An arginine ends the chain of the target, a bacterial universal stress protein, and marks one end of the binding site: a β-strand with a largely nonpolar surface beside it.

Target sequence: MTYQHLLVPTDGSDLSGKAVDQAVALARQLGARLRILHVQSNFPVSLVGVGELVDTSAIEALMEAARTQTEQILAAARQVAEAGGVPVEVVKRLSSQPAEAIVEEARSQGCDLIVMASHGRRGLEGLLLGSETQRVLTQSPCPVLVVR

Starting design, a 93-residue minibinder: SDLEAELRFDAGGRRFVISFEMDDDDPYMRLRSDDADGDKTVDVEEDFIELYFDDDNGLDLTLFMPYEDPEDDEEARAILEELREFIELFLSL

Computed backbone of the complex, before any changes:
Amino acid sequence: MTYQHLLVPTDGSDLSGKAVDQAVALARQLGARLRILHVQSNFPVSLVGVGELVDTSAIEALMEAARTQTEQILAAARQVAEAGGVPVEVVKRLSSQPAEAIVEEARSQGCDLIVMASHGRRGLEGLLLGSETQRVLTQSPCPVLVVR
Amino acid sequence: SDLEAELRFDAGGRRFVISFEMDDDDPYMRLRSDDADGDKTVDVEEDFIELYFDDDNGLDLTLFMPYEDPEDDEEARAILEELREFIELFLSL
């Protein structure tokens, strides 16, 4: 049994959903458990500008929408893993640096494989990776399986 | 600087050979199969190995595995064994 604890970042996109599907299939074959992570962006406070007003109600509405979206993303992903019969934990992390949060989650929780989506186009010799995926690759403590 | 390893195995009805050699601290890997499809490659970089697998029926998969130069043939073979495990997993999906 080589890999026992898979980490799957998801942003709720169709492509990240493919990564969740593949991770579930892999975890079933390996007898592994799954950790599904959504990194929710920290909303930037509006930068100070001459005459610019920060509307706290608008900021609060944006944060509530992000929280609701995060809950929906993780609930959907949990359902996929549970339907696949795979032990699963879903987690949220707040960060402005998703790649660093992904790497730290893998390290701190002892994940031994990261399964994640690529946002690049296929057919260009496999080099069109999204910027967050590239950052994970340079920092990862374990193998990274990229799904397209 | 004269490290060599080779692993031969069958998976998914196909025969594979993965090889590793290092000549003067310059690592080189090769993946071959008896299938004429040329969309399966392995490349070794300074910090990682890239294993690419194109599946005609679906998803294209790329594994990036952290890499450090092996110190002897046994370590080089262990790297190949890990790659074999991924190839077997890819073919079972």
């Amino acid at each position: 049994m080589t890999y026992q604890h898979l980490l799957v970042p998801t942003d709720g996109s169709d492509l990240s959903g493919k990564a969740v599907d593949q991770a579930v299939a892999l975890a079933r074959q390996l007898g592994a458990r799954l950790r599904i992570l959504h990194v929710q962006s920290n909303f930037p406070v509006s930068l100070v500008g001459v005459g610019e007003l920060v509307d706290t109600s608008a900021i609060e509405a944006l944060m509530e929408a992000a929280r609701t979206q995060t809950e929906q993303i993780l609930a959907a992903a949990r359902q996929v893993a549970e339907a696949g019969g795979v032990p699963v934990e879903v987690v949220k992390r707040l960060s402005s640096q998703p790649a660093e949060a992904i790497v730290e989650e893998a390290r701190s929780q002892g994940c031994d494989l990261i399964v994640m989506a690529s946002h690049g186009r296929r057919g260009l010799e496999g080099l069109l990776l999204g910027s967050e995926t590239q950052r994970v690759l340079t920092q990862s403590p374990c193998p990274v399986l990229v799904v397209r | 600087s004269d490290l060599e390893a080779e692993l031969r195995f069958d998976a998914g009805g196909r025969r594979f050979v993965i090889s590793f050699e290092m000549d003067d601290d310059d690592p080189y890997m090769r993946l071959r199969s008896d299938d004429a499809d040329g969309d399966k490659t392995v490349d070794v970089e300074e910090d990682f190995i890239e294993l690419y697998f194109d599946d005609d029926n679906g998803l294209d998969l790329t594994l990036f595995m952290p890499y450090e130069d092996p110190e002897d043939d046994e370590e080089a073979r262990a790297i190949l064994e890990e790659l074999r495990e991924f190839i077997e997993l890819f073919l079972s999906l």

Every statement about binding here comes from a prediction, and the structures, like the outcomes, are computed rather than measured.

In the starting design, the binder's sixth strand pairs with the target strand through backbone hydrogen bonds from binder D60, T62 and F64 to target R148, V146 and V144. The binder's helix and tail cover the neighbouring surface, including target Y3, A25, L26, Q29 and L30. Each variant is compared with the reference, the best design up to that point.

## Variant 1: S92L

With S92L, predicted affinity rises sharply. At the end of the binder's helix, serine makes a backbone hydrogen bond to target Q29, whereas leucine packs against that residue. The larger nonpolar side chain probably buries more surface. The edit is carried forward.

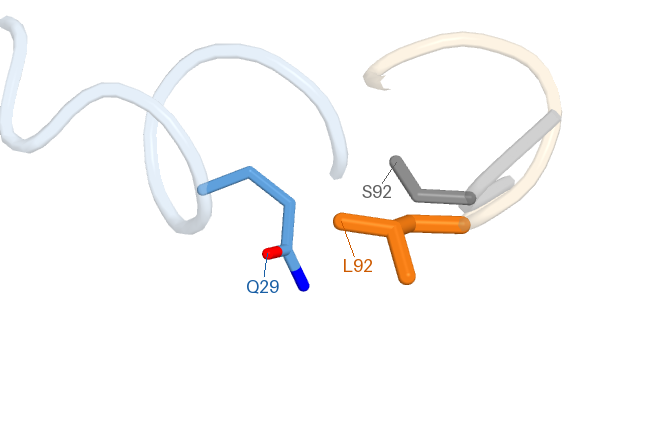
S92L beside target Q29, with the old side chain in gray, the new one in orange and the target in blue. Dashes in these pictures mark polar contacts in a single prediction; the text goes by what most predictions agree on, which may be fewer bonds.

## Variant 2: L93M

L93M is predicted to weaken binding. The binder's terminal leucine rests on target A25 and L26; methionine keeps L26 but trades A25 for Q22. Both are nonpolar, so leucine's branched shape may be the better fit. L93 stays.

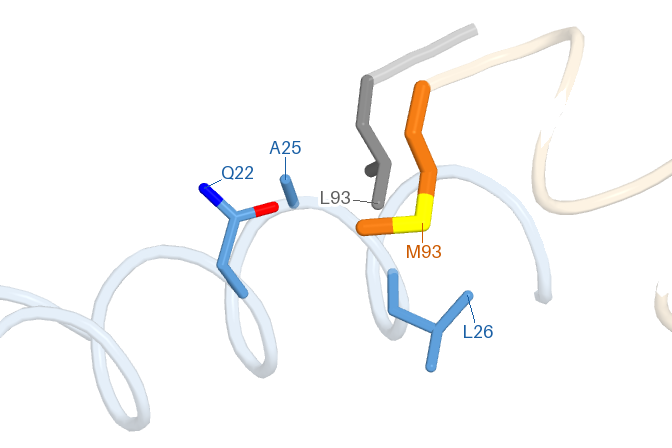
L93M with target Q22, A25 and L26.

## Variant 3: T62D

Predicted affinity falls steeply with T62D. Threonine, in the pairing strand, hydrogen-bonds to the backbone of target V146 and also to R148. The variant cannot be placed reliably on the target. Aspartate's poor suitability for β-strands may outweigh any attraction to the arginine.

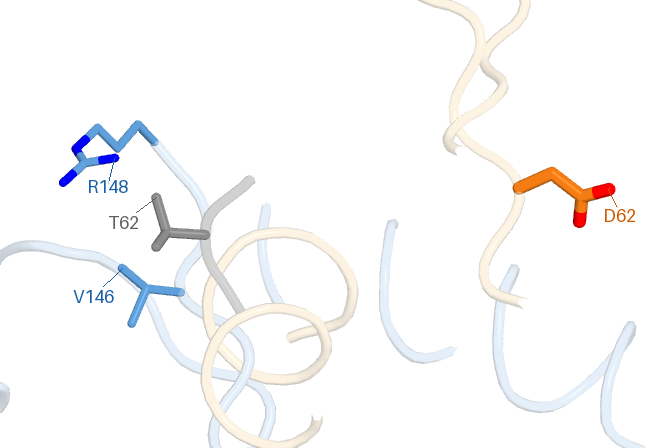
T62D laid onto the reference pose, with target V146 and R148.

## Variant 4: L63V

L63V gives much lower predicted affinity. Leucine reaches from the pairing strand to target L145, while the valine variant has no dependable binding geometry. Valine suits strands well, but it may be too short to fill this space.

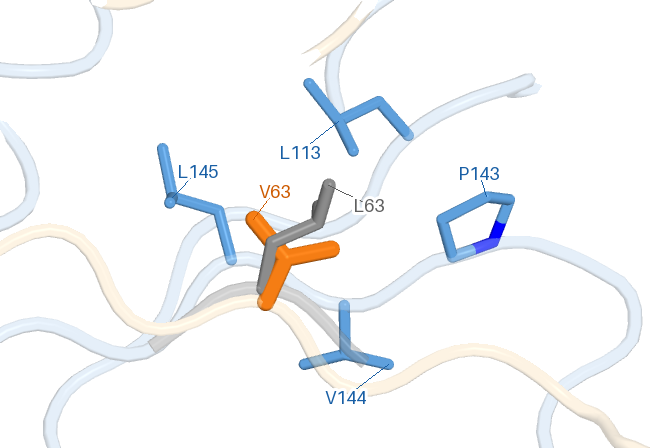
L63V with target L113, P143, V144 and L145.

## Variant 5: Y52V

Y52V is predicted to weaken binding greatly. This tyrosine, in the binder's fifth strand, only grazes target R148, yet without it the modelled complex becomes uncertain. So slight a contact does not explain the loss; the ring may support the binder's own sheet.

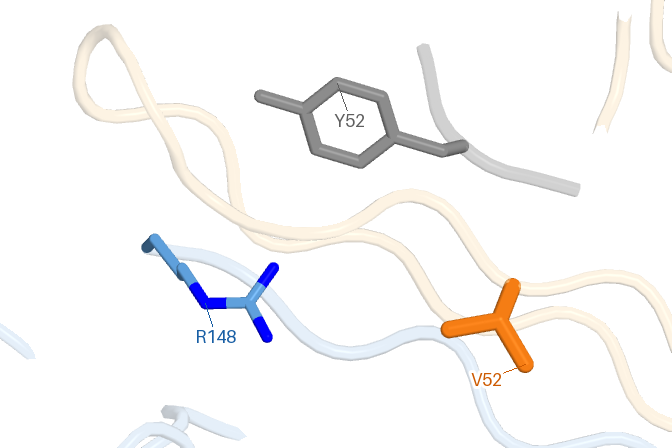
Y52V superimposed on the reference pose, near target R148.

## Variant 6: F86Q

For F86Q, predicted affinity is far lower. Phenylalanine extends from the binder's helix onto target Y3 and L113, and with glutamine no trustworthy arrangement emerges. A polar amide is probably a poor substitute for a ring on this hydrophobic patch.

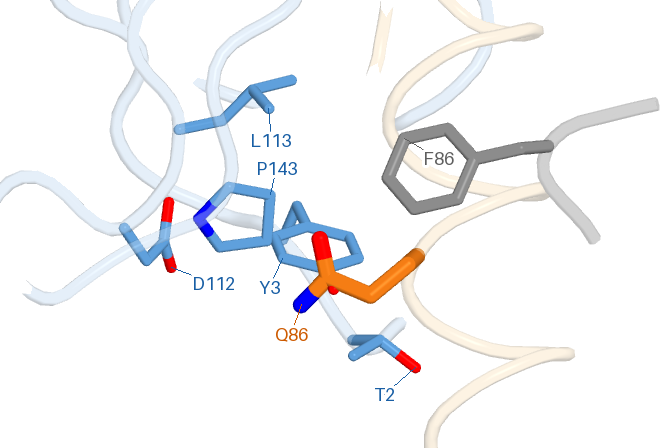
F86Q placed on the reference pose, with target residues including Y3, L113 and P143.

## Variant 7: D72S

D72S is predicted to strengthen binding. The position lies in a binder loop, where neither aspartate nor serine touches the target consistently, so the contacts leave the gain unexplained. Removing a charge from a very acidic loop might help indirectly. The reference now carries D72S/S92L.

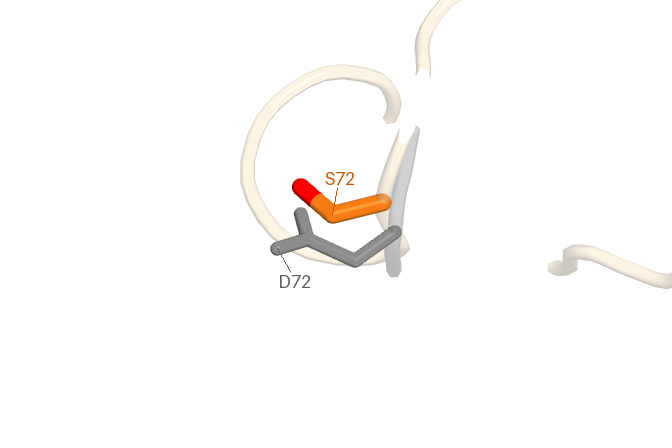
D72S, with no target residue near enough to be drawn.

## Variant 8: E85K

Predicted affinity falls a long way with E85K. At this helix position, glutamate and lysine both merely brush target M1 and T2. The contacts reveal no cause, though a positive charge could be unfavourable near the target's amino terminus.

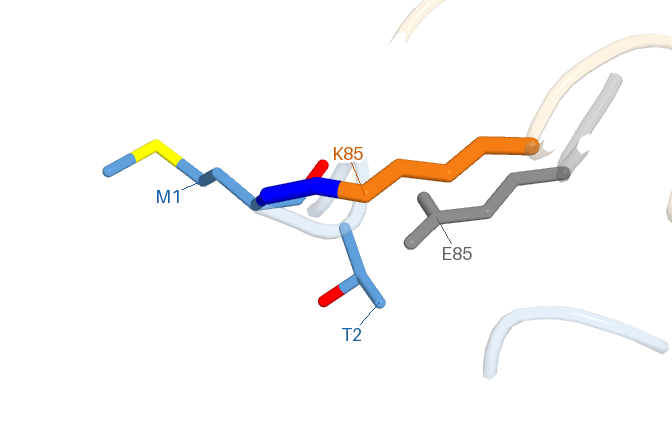
E85K beside target M1 and T2.

## Variant 9: L63F

With L63F, predicted affinity is much lower. Leucine's contact with target L145 gives way to ring contacts with Y3 and P143. The binder's helix changes partners too: F86 gains target L145 and L89 gains Y3, but F90 loses L145, L92 loses Q29, and E82 loses its hydrogen bond to Y3. Together with L63V, this suggests a space closely matched to leucine.

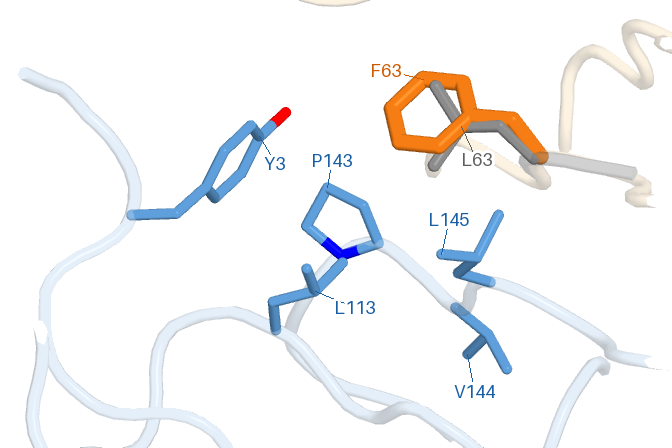
L63F with target residues including Y3, P143 and L145.

## Variant 10: L93N

L93N causes a large fall in predicted affinity. Asparagine forms a backbone hydrogen bond to target Q29 but gives up leucine's packing against A25 and L26. Binder L89 also loses target L26, and binder L92 loses Q29. A nonpolar terminal residue seems to hold this end of the helix in place.

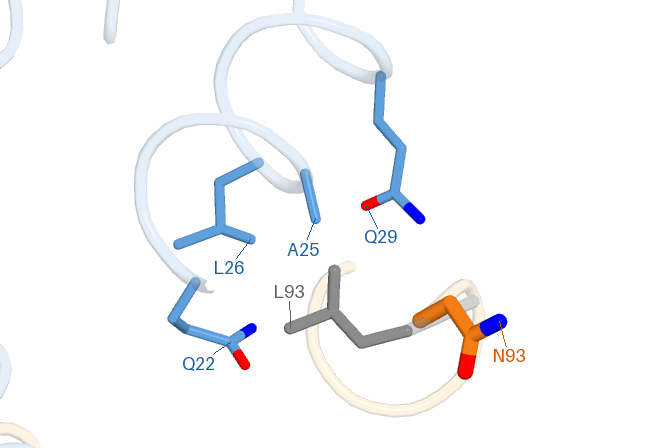
L93N with target Q22, A25, L26 and Q29.

## Variant 11: P66A

Predicted affinity is far lower for P66A. Proline, at the end of the pairing strand, sits against target C142 and P143; the alanine variant's placement is uncertain. The ring may supply both a packing surface and a useful restraint on the backbone.

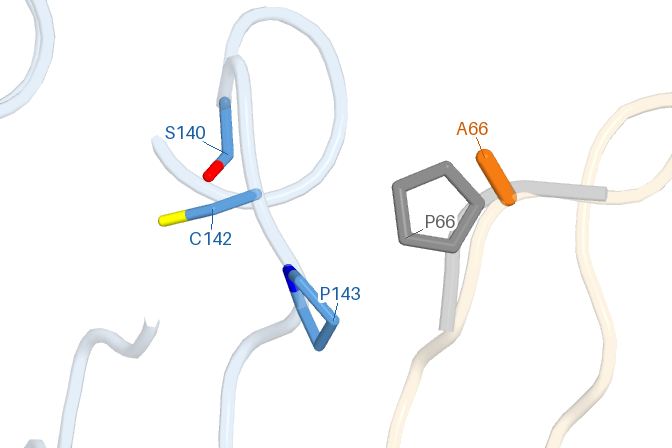
P66A near target S140, C142 and P143.

## Variant 12: D60W

D60W is predicted to weaken binding severely. In the pairing strand, aspartate engages target R148 through packing, a backbone hydrogen bond and a salt bridge. Tryptophan retains only the packing, and binder F90 loses target L145. Added bulk apparently cannot replace the polar interactions.

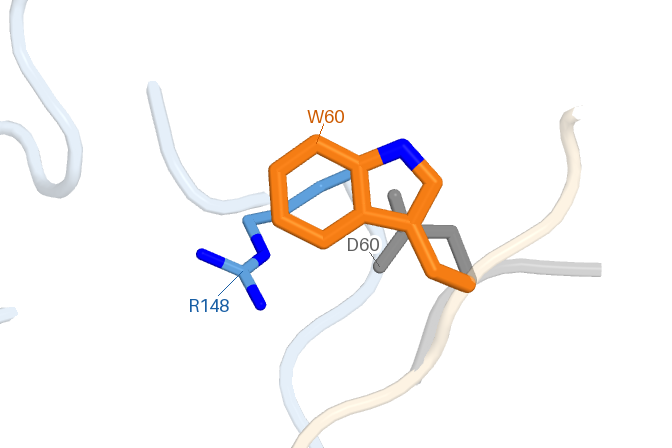
D60W beside target R148.

## Variant 13: L59Q

Predicted affinity falls with L59Q. Leucine, early in the pairing strand, has only marginal contact with target Q22 in the reference. Glutamine hydrogen-bonds to Q22, but binder L61 loses contact with target L145. The new bond may be worth less than the lost packing.

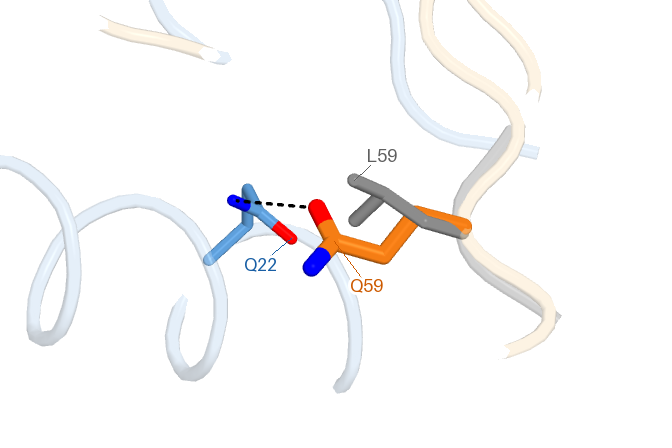
L59Q beside target Q22.

## Variant 14: T62G

T62G leaves predicted affinity much lower. The backbone hydrogen bond to target V146 survives, but binder L63 loses target L145, and binder E82 and F86 both lose Y3. New contacts from binder M65, F86 and L89 to target P143, L145 and Y3, respectively, do not compensate. Glycine, like aspartate, is a poor strand former, so threonine may serve to keep the strand in shape.

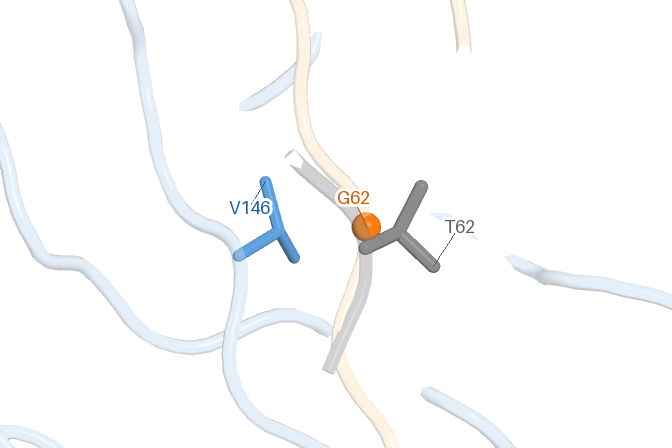
T62G opposite target V146.

## Variant 15: L92I

Predicted affinity is essentially unchanged by L92I. Isoleucine lies against target Q29 as leucine does, although binder L89 loses target L26. Either branched nonpolar side chain appears adequate, and the reference keeps leucine.

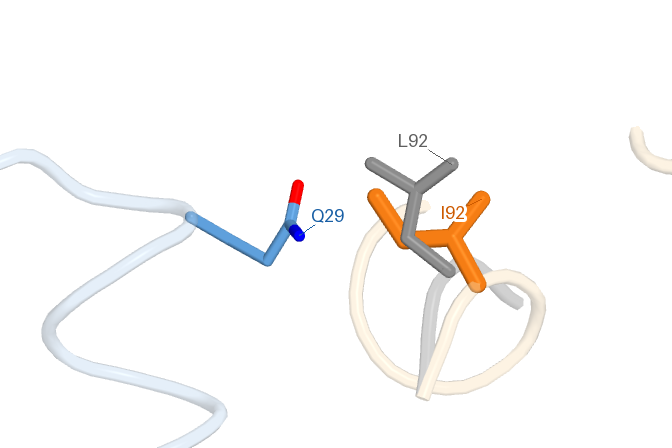
L92I beside target Q29.

## Variant 16: L93T

With L93T, predicted affinity falls sharply. Threonine contacts target Q29 instead of A25 and L26; binder L92 loses Q29, while binder F90 picks up L26. As with asparagine, a small polar side chain seems unable to cover the patch that leucine occupies.

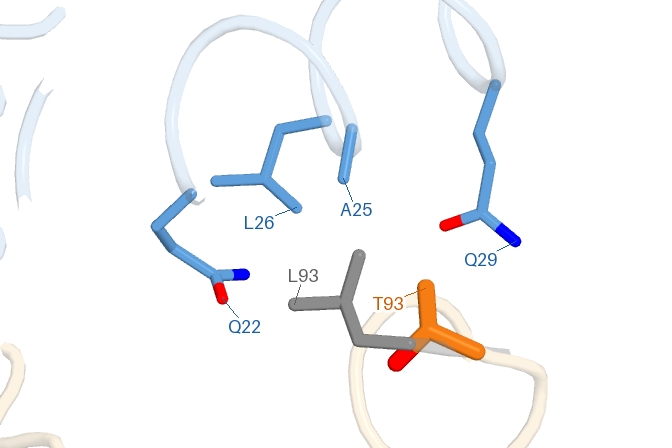
L93T with target Q22, A25, L26 and Q29.

## The resulting design and what the target favours

The best design is D72S/S92L, from variant 7. Its predicted affinity is far higher than the starting design's, and its interface is modelled with confidence.

Final sequence: SDLEAELRFDAGGRRFVISFEMDDDDPYMRLRSDDADGDKTVDVEEDFIELYFDDDNGLDLTLFMPYEDPESDEEARAILEELREFIELFLLL

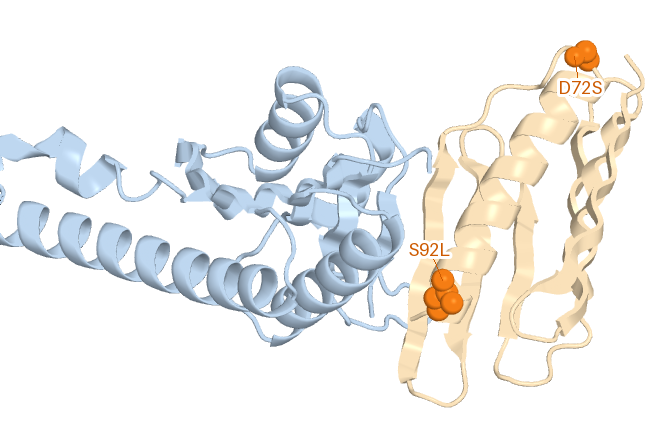
The whole final complex, with the target in pale blue, the binder in pale orange and the D72S/S92L side chains as orange spheres.

The predictions favour a binder strand paired with target V144, V146 and R148. Along that strand, they prefer aspartate at 60 for the salt bridge to R148, threonine at 62, leucine at 63 against target L145, and proline at 66 against target C142 and P143. Binder L61 and F64 add nonpolar contacts, though neither is varied here.

On the binder's helix and tail, the predictions favour hydrophobic coverage: phenylalanine at 86 against target Y3, leucine or isoleucine at 92 against Q29, and leucine at 93 against A25 and L26. Binder L89 and F90 extend this packing and E82 hydrogen-bonds to target Y3, but these three are also untested. Outside the main contacts, binder Y52, E85 and S72 are preferred to the alternatives tried, for reasons that remain uncertain.

The predictions argue against polar residues at binder positions 86 and 93, poor strand formers at 62, a smaller or larger side chain at 63, and charge reversal at 85. They also disfavour giving up the salt bridge at 60 for bulk, or trading nonpolar packing for a new hydrogen bond at the rim of the site.